The target is an oxidoreductase from Parvibaculaceae, probably involved in sulfite reduction; the sequence shown may be one domain of it.

Target: MPLLKDGVAVSDDKWVRVDDDADLPEDCHALVSMTRWLKDRDTLLTRNKPIGVALESSDNPDEIMDDLDRFGLIAVDFPQFKDGRGFSYGRLIRHRGKFEGELRATGGVLVDQLHYLVRCGYDAVDGDARITEDAWADANSRFSVVYQPTGDGQKTALQKRQVNPADA

Starting binder: GSEEEAGFAGMTEEEIEENAELKTELAQLYLRREGVDVSAPEAAEKIRKVVEEMLRRINFPEKTHEKIMARANEIIEAQQ

Structure prediction before any mutation:
């Protein structure tokens, strides 16, 4: 049940998942299925509250690539460990689509997948109870030692030491 | 593919490489959880099969699938 955003537990998730056949509450950040988005897009765009889209593992994100700037949240379901599609979906959305909103992995996310999720561009995880702030930090130690001050290419001494020249 | 084809079509060589690396590492993670010694030479075929299953579920265009799989196979062979 814990939602983490950028490795920090979130106690008040404002997003409400709305079933396809349910009326959207007027006063919420609505998270709708991709199917509902595609069907009701024009109506959903008239809302004054943020909208988000939830993808099942069978939902190809190709159909929403032109709409990415409309979403505050894209949630991707990870139904089981071996599925693997969500990793590619997140990469596509974040890297090719340049999505800047919250990209959330949901469902059957396991602690040993955290490194790969972050690498794919996920900045939020709502998964197994063992996915804690400490687990996130451990899985992504590189993010615990953040390249800090500028974008000019100067690296910290630690980041230089983590380059492994023997692997060249 | 045309300019209207979105999503996975038209991946760059860099994207092909990244996908191949990611899928291979995920396949190894899965197999390790199943008790497989992924460093053993006989594990290569198991890793290849898991990678291919992952790619097939995504349903990449045929050319993209073939490129990612070819690169993944090179990575798997180099690790053995």
């Amino acid at each position: 049940m814990p939602l983490l955003k950028d490795g920090v537990a979130v106690s008040d998730d404002k997003w409400v998942r709305v079933d396809d056949d349910a009326d959207l509450p007027e006063d919420c950040h609505a998270l709708v299925s991709m199917t509902r988005w595609l069907k009701d897009r024009d109506t959903l765009l008239t809302r004054n509250k943020p909208i988000g889209v939830a993808l099942e593992s069978s939902d190809n994100p190709d159909e929403i690539m032109d709409d990415l700037d409309r979403f505050g949240l894209i949630a991707v379901d990870f139904p089981q460990f071996k599925d693997g599609r969500g990793f590619s979906y997140g990469r596509l959305i974040r890297h090719r689509g340049k999505f800047e909103g919250e990209l959330r992995a949901t469902g059957g996310v396991l602690v040993d997948q955290l490194h790969y999720l972050v690498r794919c561009g996920y900045d939020a995880v709502d998964g197994d109870a063992r996915i804690t702030e400490d687990a996130w930090a451990d899985a992504n130690s590189r993010f615990s030692v953040v390249y800090q001050p500028t974008g000019d290419g100067q690296k910290t001494a630690l980041q230089k030491r983590q380059v492994n020249p023997a692997d060249a | 593919g045309s300019e209207e084809e979105a999503g996975f079509a038209g991946m760059t060589e860099e994207e092909i490489e990244e996908n191949a690396e990611l899928k291979t590492e995920l396949a190894q993670l899965y197999l390790r959880r199943e008790g497989v010694d992924v460093s053993a030479p006989e594990a290569a075929e198991k890793i290849r099969k898991v990678v291919e299953e992952m790619l097939r579920r995504i349903n990449f265009p045929e050319k993209t699938h073939e490129k990612i799989m070819a690169r993944a196979n090179e990575i798997i062979e180099a690790q053995q």

Every structure here is a computer prediction, and every verdict on binding is read from the interfaces in those predictions; nothing has been measured.

## Positions 7 and 22

The starting binder is our first working design. How would you rate Gly7→Tyr + Leu22→Phe for affinity: positive, negative or null? Negative, most likely, and by a wide margin, so the working design stays. Gly7 sits in the binder's first loop, where its backbone hydrogen-bonds to the target's Asp62 and Arg96; Tyr7 has no steady contact. Leu22, on the first helix, packs on the target's Tyr116 and Cys120. Phe22 touches those and also Phe87 and Arg119, so more contact is not better here. Perhaps the larger side chains fit poorly, but the pair can't tell us which one matters.

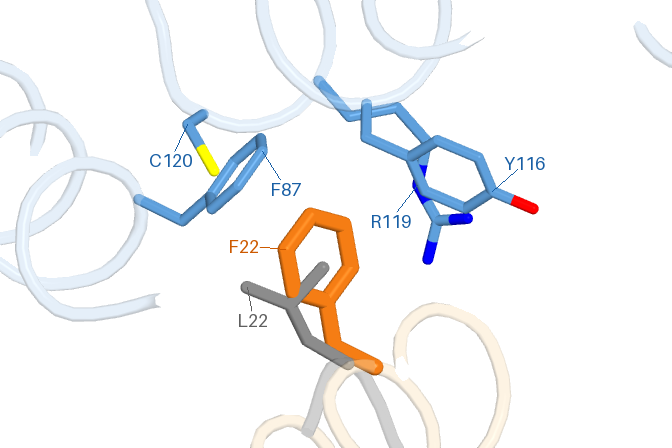
Leu22→Phe in close-up, old side chain gray, new one orange, and the target's Phe87, Tyr116, Arg119 and Cys120 blue. Here and below, any dashes link polar atoms that lie close in one sampled model; a bond that most other predictions lack is treated as absent in the text.

## Position 22, cut short

Should Leu22→Ala go into the affinity-maturation round? No; it seems to undermine binding badly, and the working design is kept. This time the change stands alone. Leu22 packs on the target's Tyr116 and Cys120, while the Ala22 mutant has no binding arrangement that the prediction can settle on. The likely reason is size: alanine is too small to fill the space leucine occupies.

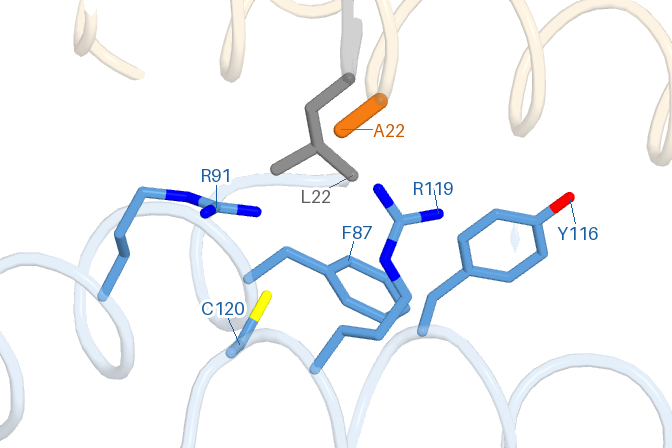
Leu22→Ala in close-up, with the target's Phe87, Arg91, Tyr116, Arg119 and Cys120.

## Positions 15 and 21

How do we classify the effect of Glu15→Arg + Glu21→Asp: enhancing, neutral or detrimental? Detrimental, by prediction, and strongly so; the working design is unchanged. Glu15, near the start of the first helix, forms a salt bridge with the target's Arg96. Arg15 puts a second positive charge beside it, and the nearby loop loses backbone hydrogen bonds to Arg96 from Gly7 and Ala9. Residue 21 only grazes the target's Arg119 before and after. Repulsion at position 15 is the likelier cause, though the two changes are not separated.

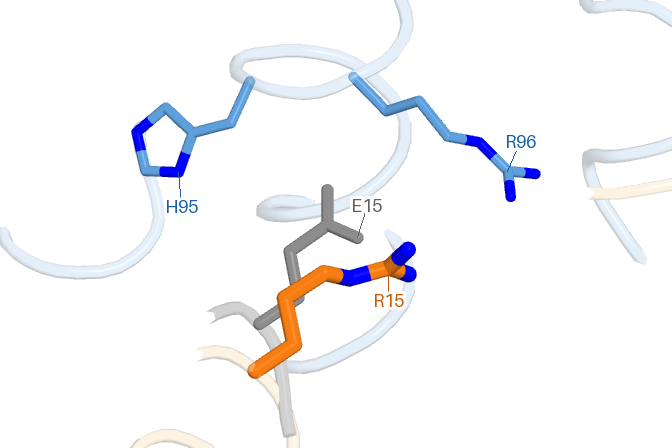
Glu15→Arg in close-up, with the target's His95 and Arg96.

## Positions 9 and 23

After Ala9→Glu + Lys23→Leu, does the binder hold the target more or less avidly? Apparently neither; predicted binding looks about the same, and the working design stays. Ala9, in the first loop, gives up its backbone hydrogen bond to the target's Arg96, and neighboring Gly10 loses one too. Lys23, on the first helix, gives up a hydrogen bond to the target's Ser88. Neither new side chain makes a steady contact, though Ile58 now packs on Gly84. Perhaps these polar contacts contribute little.

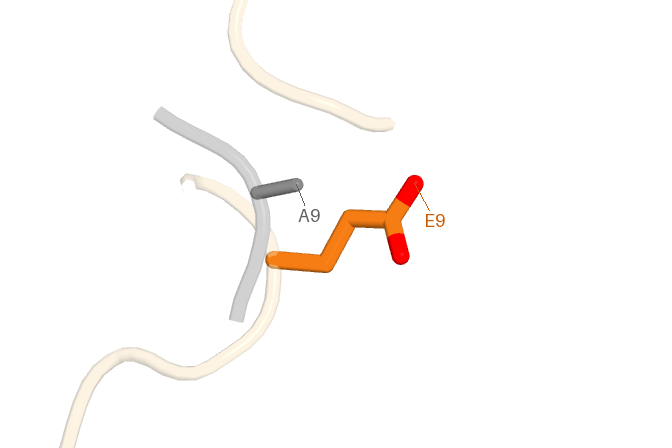
Ala9→Glu in close-up, where no target residue is close enough to be drawn.

## Positions 7 and 22, with hydroxyls

Is Gly7→Ser + Leu22→Tyr positive, negative or null for affinity? Negative, most likely, and again by a lot, so we keep the working design. Ser7 holds its backbone hydrogen bond to the target's Arg96 and gains one to Asn60, but loses the one to Asp62. Tyr22 packs on Phe87 and Cys120, no longer on Tyr116, and the whole binder shifts. A bulky, partly polar ring may suit leucine's place poorly; still, serine arrives with it, so the blame is shared.

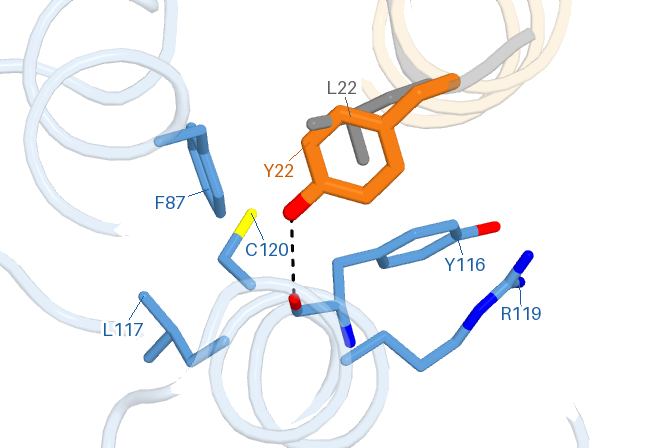
Leu22→Tyr in close-up, with the target's Phe87, Tyr116, Leu117, Arg119 and Cys120.

## Positions 22 and 23

Would you send Leu22→Gln + Lys23→Arg into the next round? No; it seems to weaken binding severely, and the working design remains. Look at what is gained: Gln22 hydrogen-bonds to the target's Arg91 and to the backbone of Tyr116, and Arg23 keeps Ser88 while adding the backbone of Gly84. But Leu22's packing is gone, and so are contacts from Phe8 to Tyr89, Gly10 to Arg96 and Ile58 to Arg85. Probably the new hydrogen bonds don't repay the lost nonpolar packing.

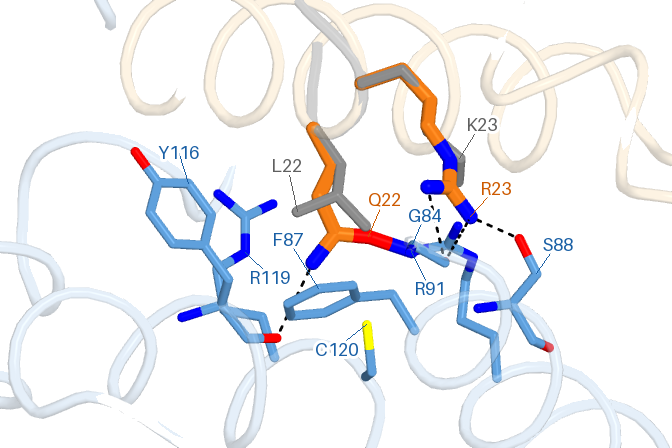
Leu22→Gln and Lys23→Arg in close-up, with the target's Gly84, Phe87, Ser88, Arg91, Tyr116, Arg119 and Cys120.

## Positions 8 and 57

What is the effect of Phe8→Leu + Arg57→Gln: enhancing, neutral or detrimental? Neutral, as far as the prediction shows, so the working design stands. Phe8, in the first loop, packs on the target's Ser88, Tyr89 and Leu92; Leu8 keeps only Leu92. Arg57, on the second helix, hydrogen-bonds to the backbone of Lys82 and packs on Asp83 and Arg85; Gln57 keeps only Arg85. The binder shifts, and Ile58 picks up Tyr89, which may offset part of the loss.

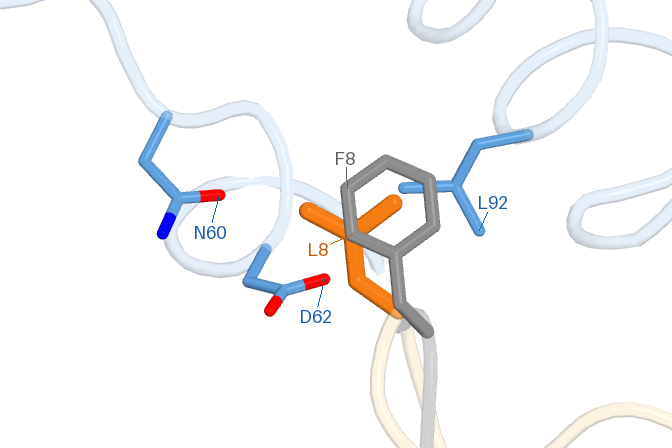
Phe8→Leu in close-up, with the target's Asn60, Asp62 and Leu92.

## Position 23 alone

With Lys23→Leu by itself, is the target bound more avidly, or less? Neither, it seems; predicted binding is about level, and the working design is retained. Lys23 loses its hydrogen bond to the target's Ser88, and Leu23 finds no steady contact. Arg57 also drops its bond to the backbone of Lys82, while Ile58 gains Gly84. The lysine's hydrogen bond is probably worth little, as is common for a flexible side chain.

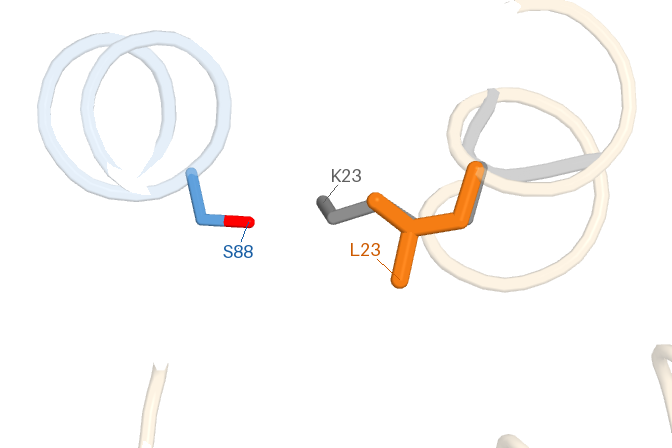
Lys23→Leu in close-up, with the target's Ser88.

## Positions 29 and 53

How does Leu29→Val + Glu53→Tyr rate: positive, negative or null? Null, most likely, and the working design holds its place. Leu29, on the first helix, packs on the target's Phe81, Asp112 and Tyr116, and Val29 touches the same three. Glu53, on the second helix, trades a salt bridge with Lys82 for packing of Tyr53 on that same lysine. Nearby, Arg57 swaps its bond to Lys82's backbone for a salt bridge with Asp83. The likely reason for the tie is that each change keeps its partners.

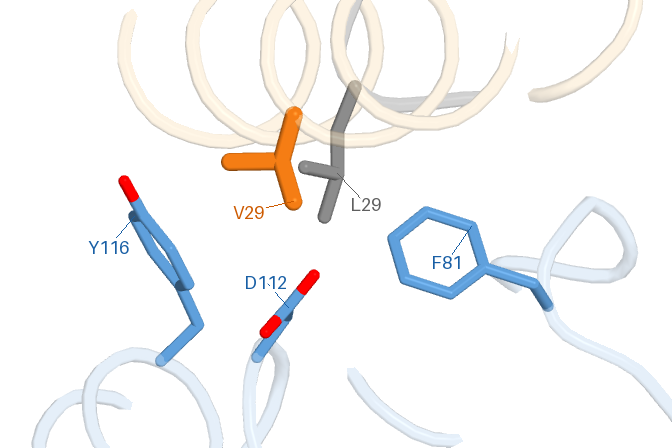
Leu29→Val in close-up, with the target's Phe81, Asp112 and Tyr116.

## Position 26

Does Leu26→Phe belong in the maturation round? No; it is predicted to cost a great deal of binding, and the working design stays. Leu26 lies one helical turn beyond Leu22 and packs on the target's Phe87 and Tyr116. Phe26 keeps Phe87, loses Tyr116 and reaches Phe81 instead. Far along the binder, Ala9 and Gly10 lose their backbone hydrogen bonds to Arg96. The larger ring probably fits poorly where leucine sat.

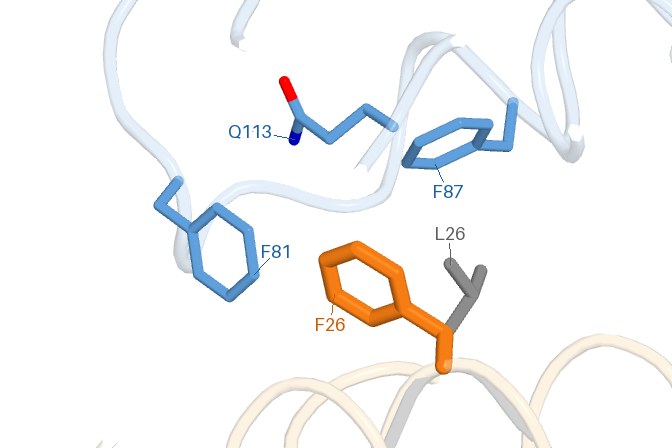
Leu26→Phe in close-up, with the target's Phe81, Phe87 and Gln113.

## Positions 11 and 29

Is Met11→Arg + Leu29→Phe enhancing, neutral or detrimental? Detrimental, the prediction says, and heavily; we keep the working design. Residue 11, in the first loop, hardly meets the target either way. Phe29 holds Asp112 and Tyr116 but exchanges Phe81 for Gln113, and the binder shifts. Glu34 gains a salt bridge with Lys82, while Gly7 loses its bond to Arg96 and Phe8 its packing on Tyr89. The extra bulk at 29 may be the trouble, but the added charge at 11 isn't ruled out.

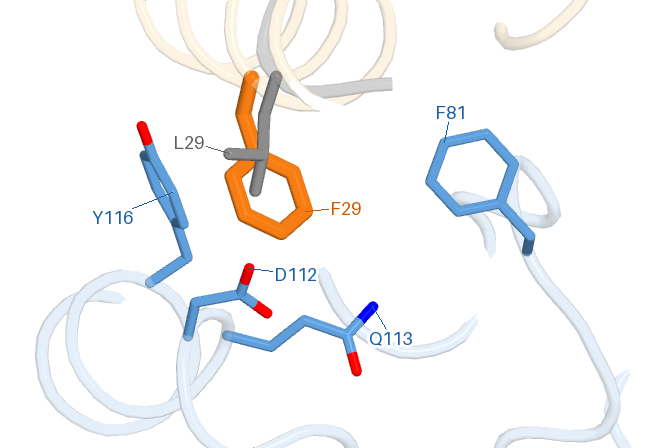
Leu29→Phe in close-up, with the target's Phe81, Asp112, Gln113 and Tyr116.

## Positions 58 and 59

After Ile58→Val + Asn59→Pro, is binding more or less avid? More avid, it seems, by a plain margin, and this mutant becomes the working design. Both residues sit in the loop after the second helix. Val58 packs on the target's Arg85 and Ser88 just as Ile58 does. Asn59 has no steady contact, whereas Pro59 packs on Asn60 and Tyr89. Phe8 also gains Pro61, though Ala9 and Arg57 each lose a hydrogen bond. The proline's new nonpolar contact is a likely contributor, but the pair is not separated.

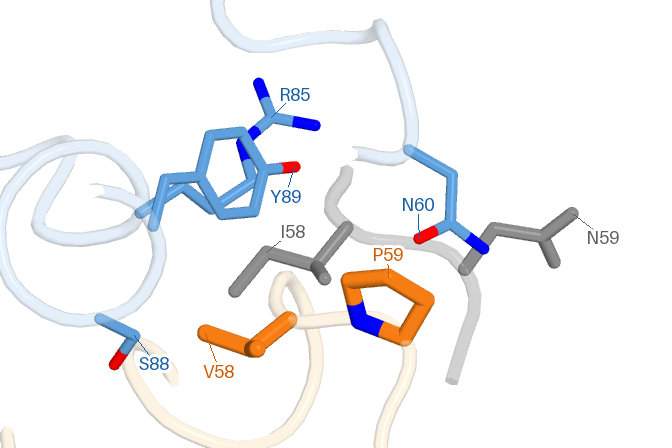
Ile58→Val and Asn59→Pro in close-up, with the target's Asn60, Arg85, Ser88 and Tyr89.

## Position 25

Now Glu25→Trp: positive, negative or null? Negative, most likely, and far from close, so the working design with Val58 and Pro59 stays. Glu25, on the first helix, packs on the target's Tyr116 and forms a salt bridge with Arg119. Trp25 keeps Tyr116 and adds Tyr147, but the salt bridge goes, the binder shifts and Leu29 loses Tyr116. The likely reason is tryptophan's bulk, which may push neighbors out of place.

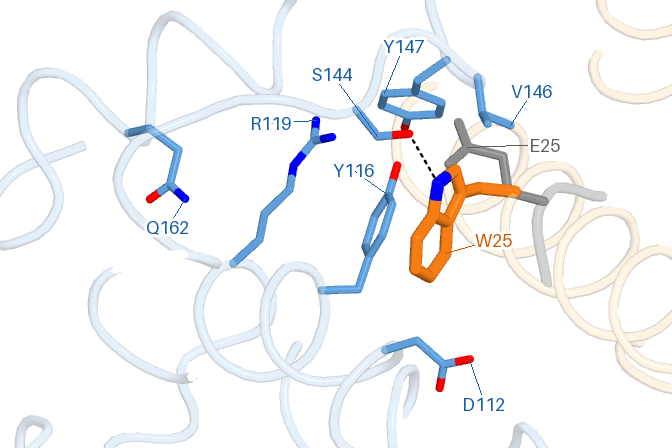
Glu25→Trp in close-up, with the target's Asp112, Tyr116, Arg119, Ser144, Val146, Tyr147 and Gln162.

## Position 19

Should Asn19→Glu go forward? Yes; it seems to boost binding by a large step, and it is carried into the working design. In the design before this change, Asn19, on the first helix, only brushes the target's Ser88 and Arg91. Glu19 hydrogen-bonds to Ser88 and forms a salt bridge with Arg91. Glu15's backbone also gains a bond to Arg91, while Lys23 loses one to Gly84's backbone. Opposite charges meeting at Arg91 are the probable reason.

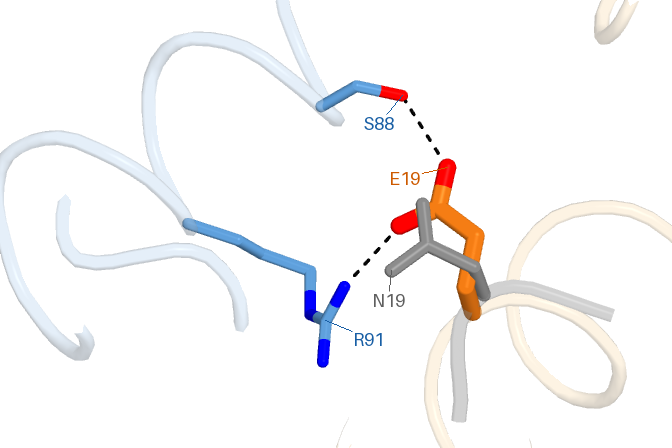
Asn19→Glu in close-up, with the target's Ser88 and Arg91.

## Position 22, with a charge

How do we class Leu22→Lys: enhancing, neutral or detrimental? Detrimental, by prediction, and very much so; the working design, now with Glu19, is kept. Lys22 still touches the target's Cys120 but leaves Tyr116 and lies against Arg91, positive beside positive. Glu15 loses its backbone bond to Arg91 as well. A charge in a nonpolar spot, near a like charge, is a sufficient explanation, if not a proven one.

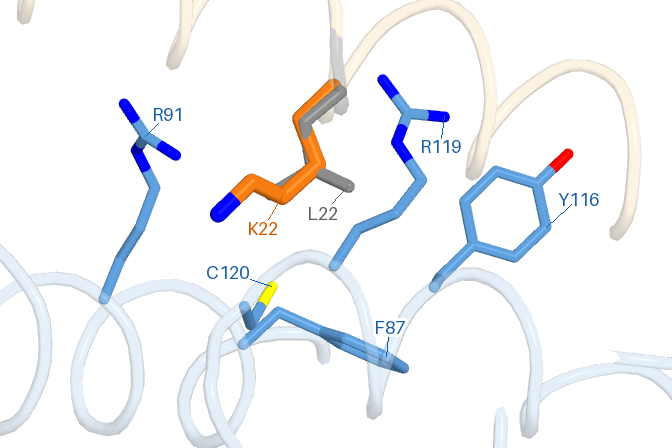
Leu22→Lys in close-up, with the target's Phe87, Arg91, Tyr116, Arg119 and Cys120.

## Position 8 alone

With Phe8→Ile, does the binder grip more or less avidly? Less avidly, it seems, by a plain margin, so Phe8 stays in the working design. Phe8 now packs on the target's Pro61, Ser88, Tyr89 and Leu92, and its backbone bonds to Asp62. Ile8 keeps that bond, Tyr89 and Leu92, but loses Pro61 and Ser88. The missing aromatic ring may matter, yet leucine was tolerated here in an earlier design, alongside another change, so the contacts don't settle it.

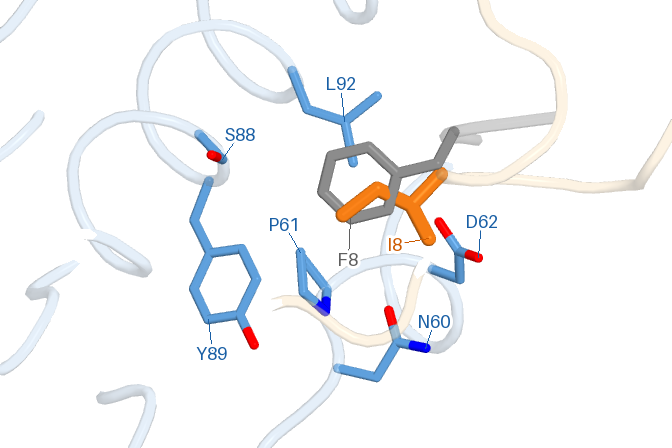
Phe8→Ile in close-up, with the target's Asn60, Pro61, Asp62, Ser88, Tyr89 and Leu92.

## Position 59 alone

Pro59→Glu: positive, negative or null? Negative, most likely, to a plain degree, and the working design keeps its proline. Pro59 packs on the target's Asn60 and Tyr89; Glu59 has no steady contact. Phe8 also loses Pro61 and its backbone bond to Asp62. Probably a charged, flexible side chain cannot replace proline's compact nonpolar surface.

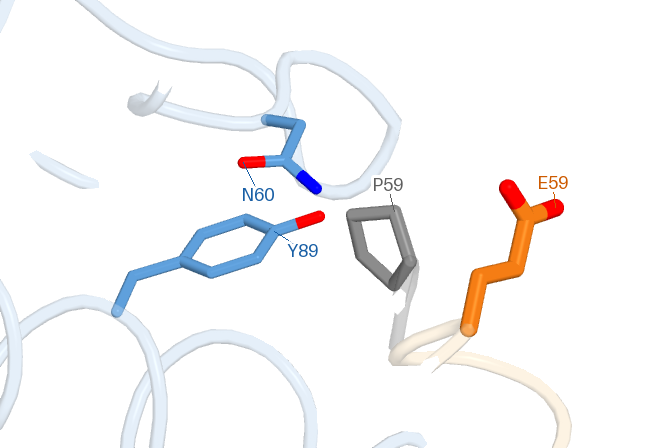
Pro59→Glu in close-up, with the target's Asn60 and Tyr89.

## Positions 25 and 57

Is Glu25→Asn + Arg57→Asp worth taking forward? Optional; predicted binding seems about unchanged, and the working design stays as it is. Asn25 still packs on the target's Tyr116 but loses the salt bridge with Arg119. Asp57 still packs on Arg85 but loses Asp83 and the bond to Lys82's backbone. The binder shifts, and Met54 gains Gly84. The lost polar contacts may count for little, or the shift may make up for them.

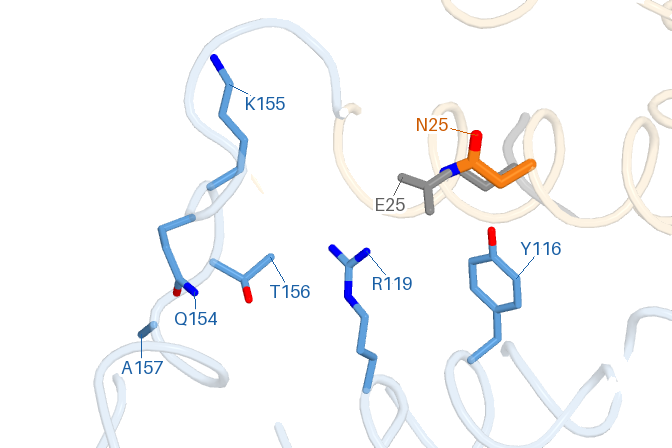
Glu25→Asn in close-up, with the target's Tyr116, Arg119, Gln154, Lys155, Thr156 and Ala157.

## Where the working design ends up

The best design carries Asn19→Glu, Ile58→Val and Asn59→Pro, and is predicted to bind far better than the start.

Final binder: GSEEEAGFAGMTEEEIEEEAELKTELAQLYLRREGVDVSAPEAAEKIRKVVEEMLRRVPFPEKTHEKIMARANEIIEAQQ

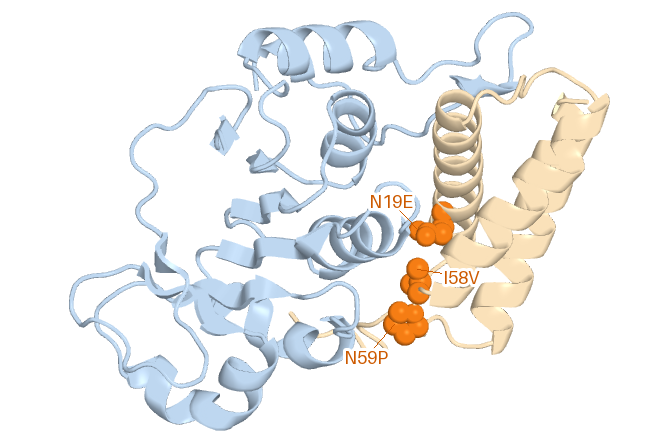
The whole final complex, target pale blue and binder pale orange, with the side chains that differ from the start as orange spheres.

## What does this target want from a binder?

The predictions favor a first helix with a leucine stripe facing the target's Phe81, Phe87, Tyr116 and Cys120. Position 22 is the strictest: alanine and lysine each fail alone, and phenylalanine, tyrosine and glutamine fail in company. Position 26 also favors leucine over phenylalanine. Position 29 seems to accept valine, while phenylalanine there is doubtful.

Beside that stripe, the target's Arg91 and Arg96 call for acidic side chains. Glutamate at 19 is the clearest gain, and glutamate at 15 is probably worth keeping. Avoid placing positive charge near either arginine.

At the edges, the predictions favor proline over glutamate at 59 and phenylalanine over isoleucine at 8. Whether valine at 58 helps remains open. Position 23 tolerates losing its hydrogen bond, and position 25 seems to tolerate asparagine but not tryptophan. The broad lesson is to match size and charge first, because extra contacts alone often fail to help.